The target is a thiol:disulfide interchange protein from Comamonadaceae: MNLRRRLLLATCTWGATATMVHAQTRRDDVAGRFKKIEGFDFDKLPLQDAITLVHGNGKRRIAVFSDPRCGHCQRVDKDLKAIGNVTVHVFLYPVLGEESVAKVRNILCSARPAMNWEQWIEKGIDPGAPAGRCDASALQRNAALGKRYDVSGTPTLIFGDGTRVPGAIRAAWIEQLLDAADRPQPTS

The starting binder is a nanobody (VHH): EVQLVESGGGLVQPGGSLRLSCAASGFTVDGYSLSWVRQAPGKGLEWIGRIFVLGITFYNPSLESLVTISRDNSKNTLYLQMNSLRAEDTATYYCARTDQYSFFDDIDGLAYWGQGTTVTVSS

The predicted pose of the binder on its target:
Amino acid sequence: MNLRRRLLLATCTWGATATMVHAQTRRDDVAGRFKKIEGFDFDKLPLQDAITLVHGNGKRRIAVFSDPRCGHCQRVDKDLKAIGNVTVHVFLYPVLGEESVAKVRNILCSARPAMNWEQWIEKGIDPGAPAGRCDASALQRNAALGKRYDVSGTPTLIFGDGTRVPGAIRAAWIEQLLDAADRPQPTS
Amino acid sequence: EVQLVESGGGLVQPGGSLRLSCAASGFTVDGYSLSWVRQAPGKGLEWIGRIFVLGITFYNPSLESLVTISRDNSKNTLYLQMNSLRAEDTATYYCARTDQYSFFDDIDGLAYWGQGTTVTVSS
């Protein structure tokens, strides 16, 4: 009867900003909850080292540091595809173990890295060992890039305005952050 | 069987230094991402830092100037070097390995834990 903990859910009510009781901060006002990388310029990211996926009209943009064996990375991939209208730059970032390093190398060295990444992350289809010459130097550059942006785990999301989100978040929050970061004029 | 055993804790005076060890078995320390975590008396778990499989390290910003994580592959051991220790660094220190996907700058993705080693910083 009175065991349902409705009271507990109210604990995280706003209270912070207006120092008041209410709802200055609604769920859809998520942009202020995460730090921004100072001096961030999305156009200076080394996008040639990323796998680029275009969903829908591709007008919003995001960078994702992702490990191929990370289950939350798999969820973020699915959510971004379902959200749509986003260009996703995936910096492959193997952190879970040697199997992740090997998988990243096989994908980067494949004839079609973007397609093979999608087939792996969505369906578990392994591209297999590379057939020939392989330049996997992007792997080392992605590790250095992650150090630079304090990517201490996966997934890590970096939005167009430099908002850095460590970890997976709900799809609704991802979409709110995409809209906040991207183009105020196209939406309003 | 994955096992982690911390050692090197003890009593140290303020301003002192200490190196903690984490002996691993059942896996190689350079094949996995490894973390140090601590728990001060009466407090929650606090993430100290992490070393990734490719050797890059990350630290809790509040501790970054005081700690260094390293590993010795020939001994299959992870280390935590701590310098300029203060009374608030009194805690039980754990090493841990992720087995899981919720992997960011906190402890939620850590699946294999050692028993801990206690550090007391006291005059």
């Amino acid at each position: 009867m009175n065991l349902r903990r409705r009271l507990l859910l109210a604990t995280c009510t706003w209270g912070a900003t207006a120092t008041m009781v209410h709802a200055q901060t609604r769920r859809d006002d998520v942009a202020g909850r995460f730090k921004k990388i100072e001096g961030f310029d999305f156009d200076k990211l080394p996008l040639q080292d990323a796998i680029t996926l275009v969903h829908g009209n591709g007008k919003r943009r995001i960078a994702v540091f992702s490990d191929p064996r990370c289950g939350h990375c798999q969820r973020v991939d699915k959510d971004l595809k379902a959200i749509g209208n986003v260009t996703v730059h995936v910096f492959l970032y193997p952190v879970l173990g040697e199997e992740s390093v090997a998988k990243v190398r096989n994908i980067l060295c494949s004839a079609r890295p973007a397609m093979n990444w999608e087939q792996w992350i969505e369906k578990g289809i392994d591209p297999g060992a590379p057939a020939g010459r392989c330049d996997a130097s992007a792997l080392q550059r992605n590790a250095a890039l992650g150090k630079r942006y304090d990517v201490s785990g996966t997934p890590t999301l970096i939005f167009g305005d430099g908002t850095r989100v460590p970890g997976a978040i709900r799809a609704a929050w991802i979409e709110q952050l995409l809209d906040a970061a991207d183009r105020p004029q196209p939406t309003s | 069987e994955v096992q982690l055993v911390e050692s090197g804790g003890g009593l140290v005076q303020p301003g002192g230094s200490l190196r903690l060890s984490c002996a691993a078995s059942g896996f190689t320390v350079d094949g996995y991402s490894l973390s140090w975590v601590r728990q001060a008396p009466g407090k929650g778990l606090e993430w100290i830092g992490r070393i990734f499989v490719l050797g890059i390290t990350f630290y809790n910003p509040s501790l970054e100037s005081l700690v260094t994580i390293s590993r010795d592959n020939s001994k299959n051991t992870l280390y935590l070097q701590m310098n300029s220790l203060r009374a608030e660094d009194t805690a039980t220190y754990y090493c841990a390995r992720t087995d899981q996907y919720s992997f960011f700058d906190d402890i939620d993705g850590l699946a294999y834990w050692g028993q801990g080693t206690t550090v007391t910083v006291s005059s």

The site on the target is made largely of loops. One stretch runs from Y93 through V95, L96 and G97 into a helix carrying E98, E99 and V101. Another runs from D150 to T154, following helical residues that include L139, A143 and K147. The site also takes in F34, C70 to H72, and the nonpolar run from V165 to I169.

Every effect on binding described here is a computational prediction, as is every structure; nothing is measured. Residues are numbered sequentially along each chain, without an antibody numbering scheme. Each trial is made on, and compared with, the current lead, meaning the best design so far.

Trial 1 makes F52L+Y101L, in the binder's CDR2 and CDR3 loops, and is predicted to make little difference. Each substitution trades an aromatic ring for a smaller, branched hydrocarbon. Neither the starting design nor this variant can be placed reliably on the target, so there are no trustworthy contacts to compare. The starting design remains the current lead.

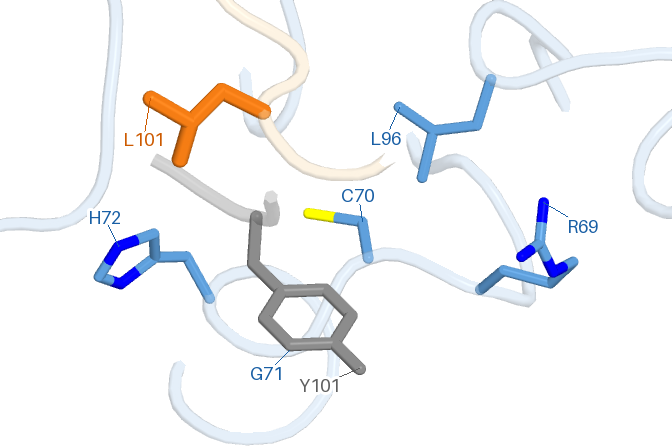
Y101L is shown with target R69, C70, G71, H72 and L96, with the old side chain in gray, the new one in orange and target residues in blue. Throughout, dashed lines are the polar contacts of just the one model drawn; the description keeps to bonds found in a majority of the models.

Trial 2 makes Y101L alone, which is expected neither to help nor to hurt. The binder's placement is still uncertain. Replacing this CDR3 tyrosine with leucine is not enough by itself to improve the design, and the substitution is set aside.

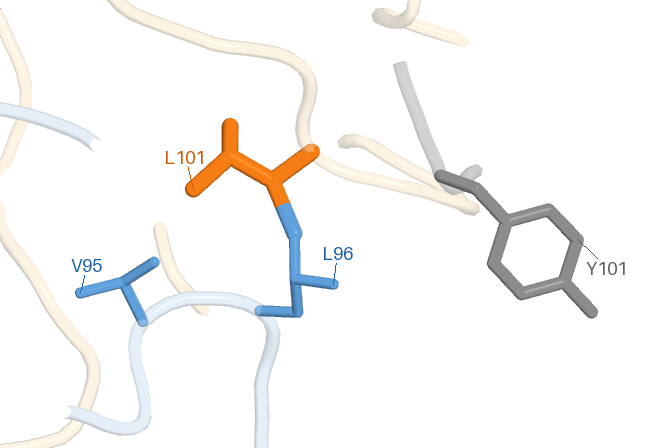
Y101L is shown near target V95 and L96, with the old binder laid onto the new pose.

Trial 3, Y32H+S33R in CDR1, is predicted to be harmful. It puts a smaller, more polar ring at position 32 and a long, positively charged side chain in place of the small serine at 33. Without a dependable model of either complex, contacts cannot explain the result, and either substitution could be responsible.

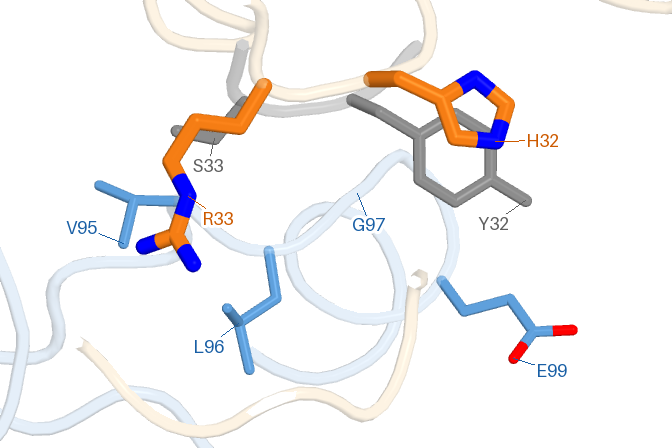
Y32H+S33R is shown with target V95, L96, G97 and E99.

Trial 4 makes F58L+D105H, a pair that is expected to hurt. CDR2 loses an aromatic ring while CDR3 loses a negative charge. The way the binder sits on the target remains unresolved, and the two effects cannot be separated. Neither substitution is kept.

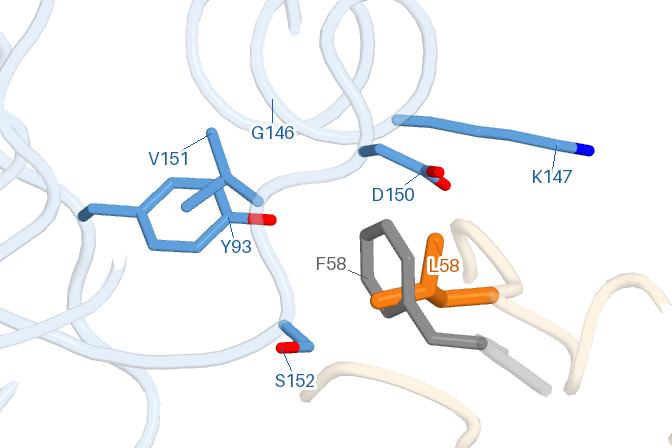
F58L is shown among target Y93, G146, K147, D150, V151 and S152.

In trial 5, T57Q in CDR2 is predicted to be harmless, with no gain. A short polar side chain becomes a longer, more flexible one that is still uncharged. No reliable binding arrangement emerges, and the current lead is unchanged.

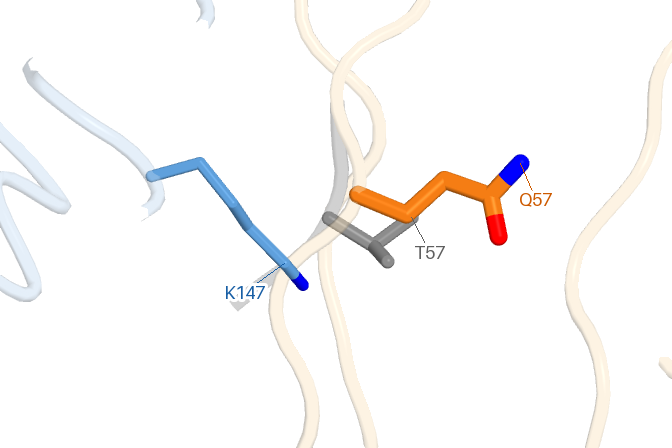
T57Q is shown beside target K147.

Trial 6 makes V53W+D105T and is predicted to be harmful. A compact valine in CDR2 becomes the bulkiest of side chains, and the CDR3 aspartate becomes neutral. Both variants that replace binder D105 fare worse, but each carries a second substitution, so the aspartate's own importance is not established. Again the complex is too uncertain to interpret.

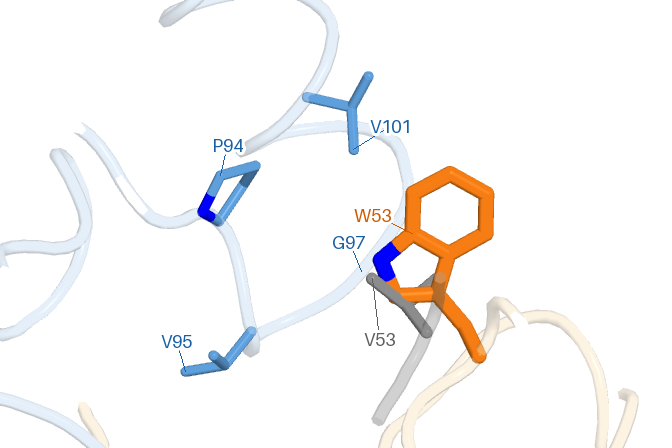
V53W is shown with target P94, V95, G97 and V101.

Trial 7 makes D99T+Y101L, both in CDR3, and is expected to help. The binder now has a credible modelled position on the target. Its L101 rests against target V95, L96 and G153, a nonpolar surface that suits leucine, while its T99 only grazes target L96.

The useful comparison is trial 2, where Y101L alone changes little. Adding D99T makes the difference, although whether it would work without the leucine is untested. Since the threonine makes so little contact, a reasonable inference is that the gain comes from removing a charge next to a hydrophobic patch, where aspartate would be costly to strip of water. This variant becomes the current lead.

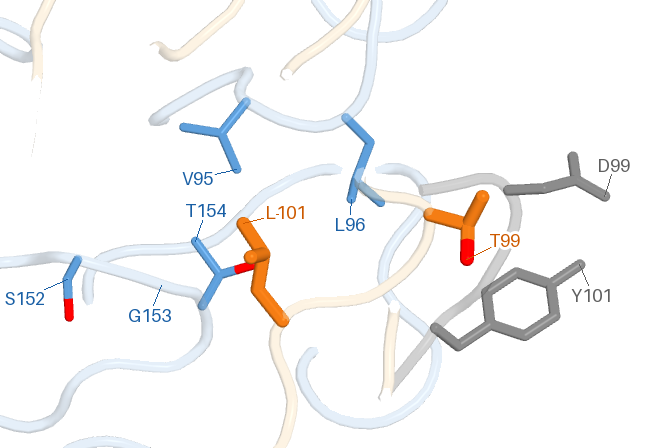
D99T+Y101L is shown with target V95, L96, S152, G153 and T154, with the old binder laid onto the new pose.

Trial 8, L101R in CDR3, is predicted to be roughly neutral. The leucine's packing against target V95, L96 and G153 gives way to a light touch of arginine on L96. The binder also shifts, bringing its F104 against target G153. That new contact may offset the loss, which shows why the whole interface needs reading even after a single substitution. The current lead keeps leucine.

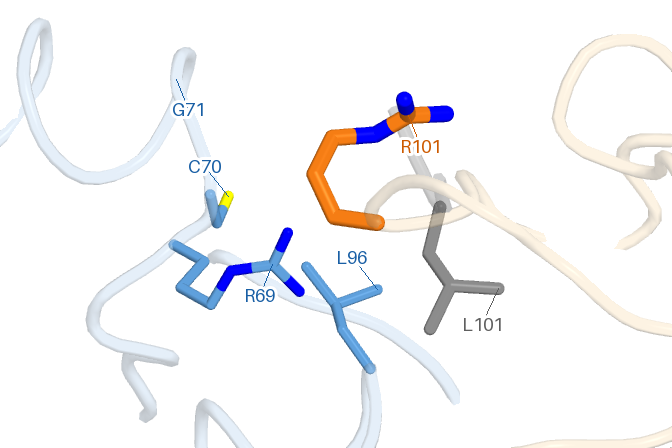
L101R is shown with target R69, C70, G71 and L96, with the old binder laid onto the new pose.

Trial 9 makes Y32Q in CDR1, and the substitution is predicted to be helpful. The tyrosine only brushes target L96 and G97, and the glutamine does the same while also reaching E98. Elsewhere some packing is lost: binder F52 with target Y93, binder L101 with target V95, and binder F104 with target P166. These contacts do not explain the gain. Perhaps a flexible polar side chain is easier to accommodate beside this target loop than a rigid ring. Y32Q joins D99T+Y101L in the current lead.

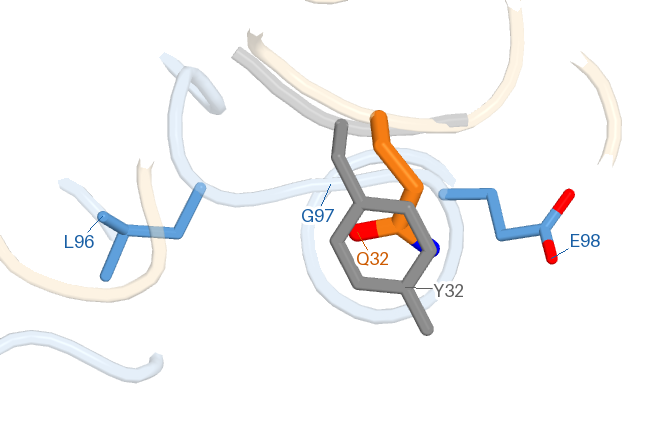
Y32Q is shown beside target L96, G97 and E98.

In trial 10, D108E in CDR3 is expected to leave binding much as it is. The substitution keeps the negative charge and lengthens the side chain by one carbon. Neither residue makes lasting contact with the target, so there is little at the interface for it to alter. Aspartate stays.

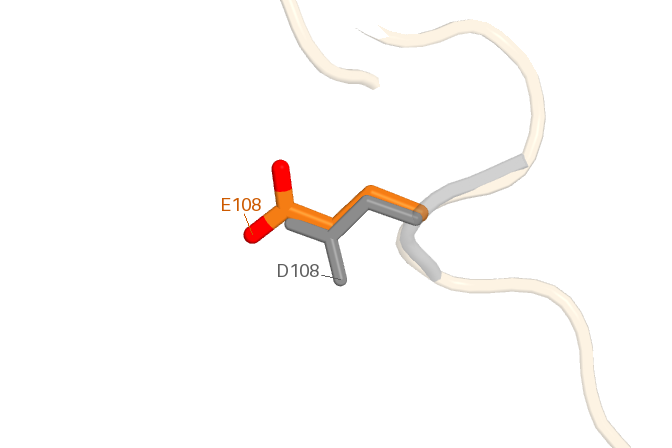
D108E is shown with no target residue close enough to be drawn.

Trial 11 makes T28P+G31I in CDR1 and is expected to hurt. Binder T28 makes glancing contact with target E98, which proline loses. Binder G31 forms a hydrogen bond between its backbone and that of target E98; isoleucine keeps this bond and adds packing against the same residue. Added contact is thus no guarantee of a better design. Proline restricts the backbone, and isoleucine cannot readily adopt all the conformations open to glycine, so the loop may be strained, but the trial does not isolate either substitution. Both are dropped.

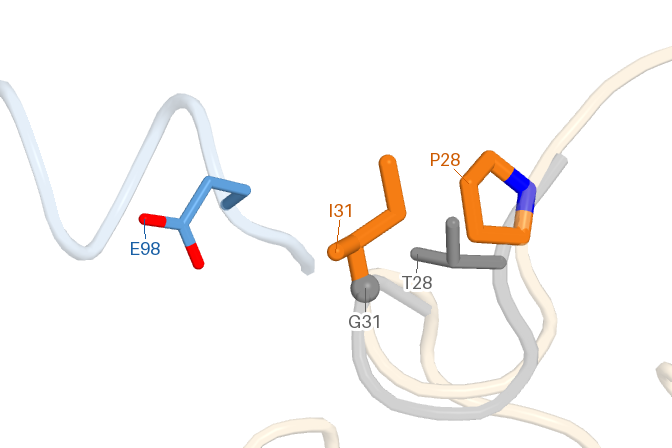
T28P+G31I is shown with target E98.

Trial 12, F103G in CDR3, is predicted to be helpful. The phenylalanine lies against target P166 and G167, whereas glycine only skims those residues and T154. The gains appear in the other loops. Binder S33 gives up a hydrogen bond to the backbone of target V95, and instead pairs its own backbone with that of target L96 and nestles against that residue. Binder V53 gains a backbone-to-backbone hydrogen bond with target V95.

A plausible reading is that removing the ring, or making CDR3 more flexible, lets CDR1 and CDR2 settle more closely onto the target loop. Backbone hydrogen bonds need precise distances and angles, so a small adjustment can matter. F103G is carried forward, and the current lead is now Y32Q+D99T+Y101L+F103G.

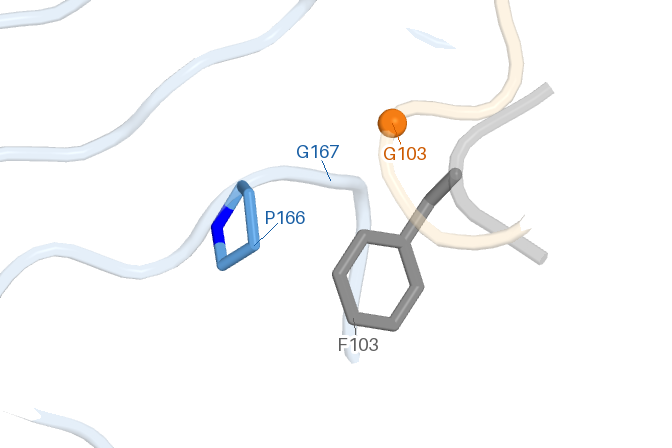
F103G is shown beside target P166 and G167.

Trial 13 makes F52M in CDR2, which is predicted to be harmful. Methionine covers target V95 and S152, as phenylalanine does. There is even new packing, of binder I56 against target A143 and K147 and of binder L101 against target V95. However, binder S33 loses its backbone hydrogen bond and packing with target L96, and binder V53 loses its backbone bond with target V95. The flat, rigid ring may hold the loops in register in a way that a flexible chain cannot. Phenylalanine is retained.

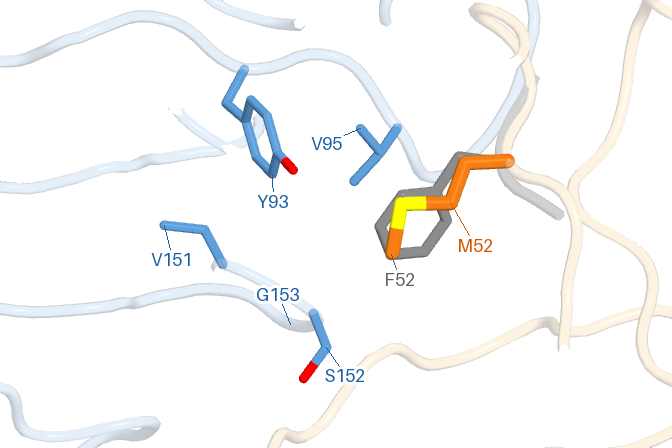
F52M is shown with target Y93, V95, V151, S152 and G153.

In trial 14, V53Q+L54Q in CDR2 is expected to hurt greatly. In the current lead, binder V53 bonds to the backbone of target V95 and fits against V95 and G97, while binder L54 meets target V101 and L139. With two glutamines, the binder no longer has a dependable placement at all. Polar amides are probably a poor match for this hydrophobic surface, though the share of each substitution is unknown. The pair is discarded.

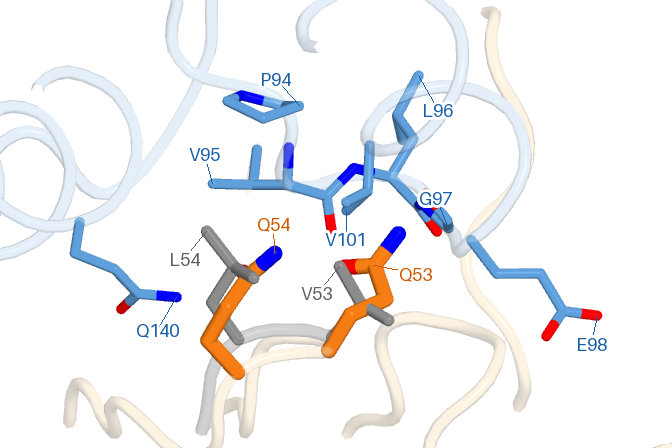
V53Q+L54Q is shown with target P94 to E98, V101 and Q140, with the variant laid onto the earlier design's pose.

Trial 15 makes V53L in CDR2 and is predicted to be very harmful. Leucine keeps the contact with target G97 but loses both the packing and the backbone hydrogen bond with target V95. The backbone bond between binder S33 and target L96 goes too. Leucine is hydrophobic like valine, yet it is a carbon larger and branches farther from the backbone. The likely lesson is that this position has a tight limit on size and shape, which also fits the poor results of the pairs containing tryptophan or glutamine here. Valine stays.

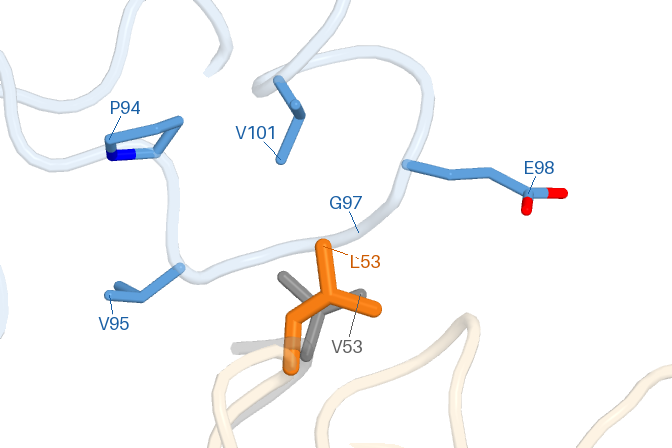
V53L is shown among target P94, V95, G97, E98 and V101.

Trial 16, T57W in CDR2, is predicted to be harmless but no better. Both residues hydrogen-bond to target K147 through their own backbone, and binder I56 picks up contact with target A143. A bond made by the backbone can survive a large change of side chain, which probably explains the tolerance and is consistent with the neutral T57Q. The current lead keeps threonine.

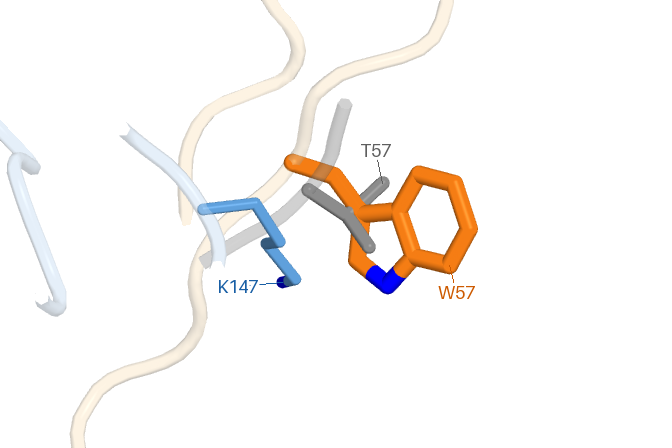
T57W is shown beside target K147.

Trial 17 makes Q32S in CDR1, with no appreciable effect expected. In the current lead the glutamine lightly touches target L96, G97 and E99, and serine keeps the touches on L96 and G97. This suggests that the earlier gain from Y32Q owes more to losing tyrosine than to anything particular about glutamine. Q32 remains in place.

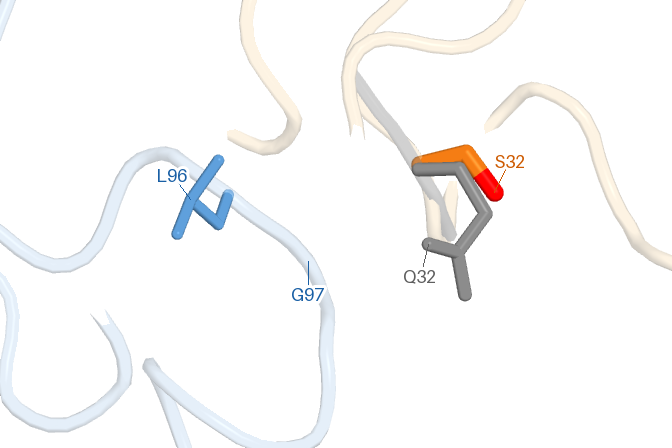
Q32S is shown with target L96 and G97, with the old binder laid onto the new pose.

In trial 18, L101K in CDR3 is expected to hurt. Leucine sits against target L96, G153 and T154, while lysine finds no stable contact. Binder S33 and V53 lose their backbone pairing with target L96 and V95, and S33 also loses its packing on L96. In exchange, binder S33 regains its earlier hydrogen bond to target V95, and binder V53 and I56 meet target V101 and A143 respectively, apparently too little to compensate. Charge alone is an incomplete explanation, since arginine is tolerated here in trial 8. That trial involves an earlier lead and a shifted binder, so the cost of losing leucine may depend on what else can adjust. Leucine is kept.

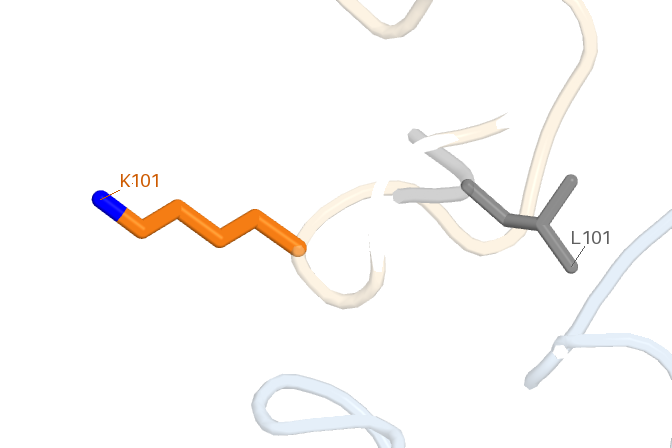
L101K is shown with the old binder laid onto the new pose and no target residue close enough to be drawn.

The best design overall is the one from trial 12, carrying Y32Q+D99T+Y101L+F103G. It is predicted to be a far better binder than the start, and its interface is modelled with confidence.

Its sequence is: EVQLVESGGGLVQPGGSLRLSCAASGFTVDGQSLSWVRQAPGKGLEWIGRIFVLGITFYNPSLESLVTISRDNSKNTLYLQMNSLRAEDTATYYCARTTQLSGFDDIDGLAYWGQGTTVTVSS

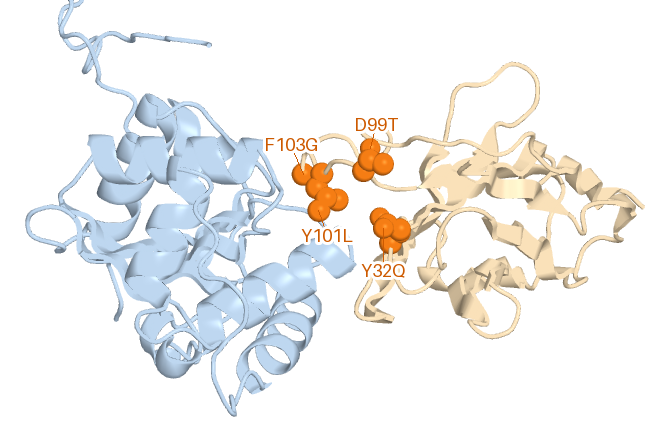
The whole final complex is shown with the target in pale blue, the binder in pale orange and the side chains that differ from the start as orange spheres.

Against this target, the predictions favor a binder that pairs its backbone with the target stretch from V95 to E98 and surrounds those bonds with well-fitted hydrophobic side chains. Binder G31, S33 and V53 supply the pairing, with target E98, L96 and V95 respectively. The clearest side-chain preferences are a compact valine at binder position 53, phenylalanine over methionine at 52, and leucine over lysine at 101. The predictions also favor a modest polar residue such as glutamine or serine at 32, neutral threonine over aspartate at 99, and glycine over phenylalanine at 103.

The rest of the modelled interface is largely nonpolar on the binder's side. Binder L54 meets target V101 and L139, and binder I56 meets target Y93. The ring of binder F58 covers target K147 and D150 to S152, and that of binder F104 covers target F34 and P166 to I169. Binder R50 adds a hydrogen bond to the backbone of target S152. None of these positions is varied alone, so the case for keeping them rests mainly on their contacts. Binder positions 57 and 108 tolerate the substitutions tried.

The predictions argue against a larger side chain at binder position 53, glutamines at 53 and 54, and the CDR1 pairs T28P+G31I and Y32H+S33R. More broadly, they disfavor substitutions that gain packing elsewhere at the expense of the backbone hydrogen bonds to target V95 and L96.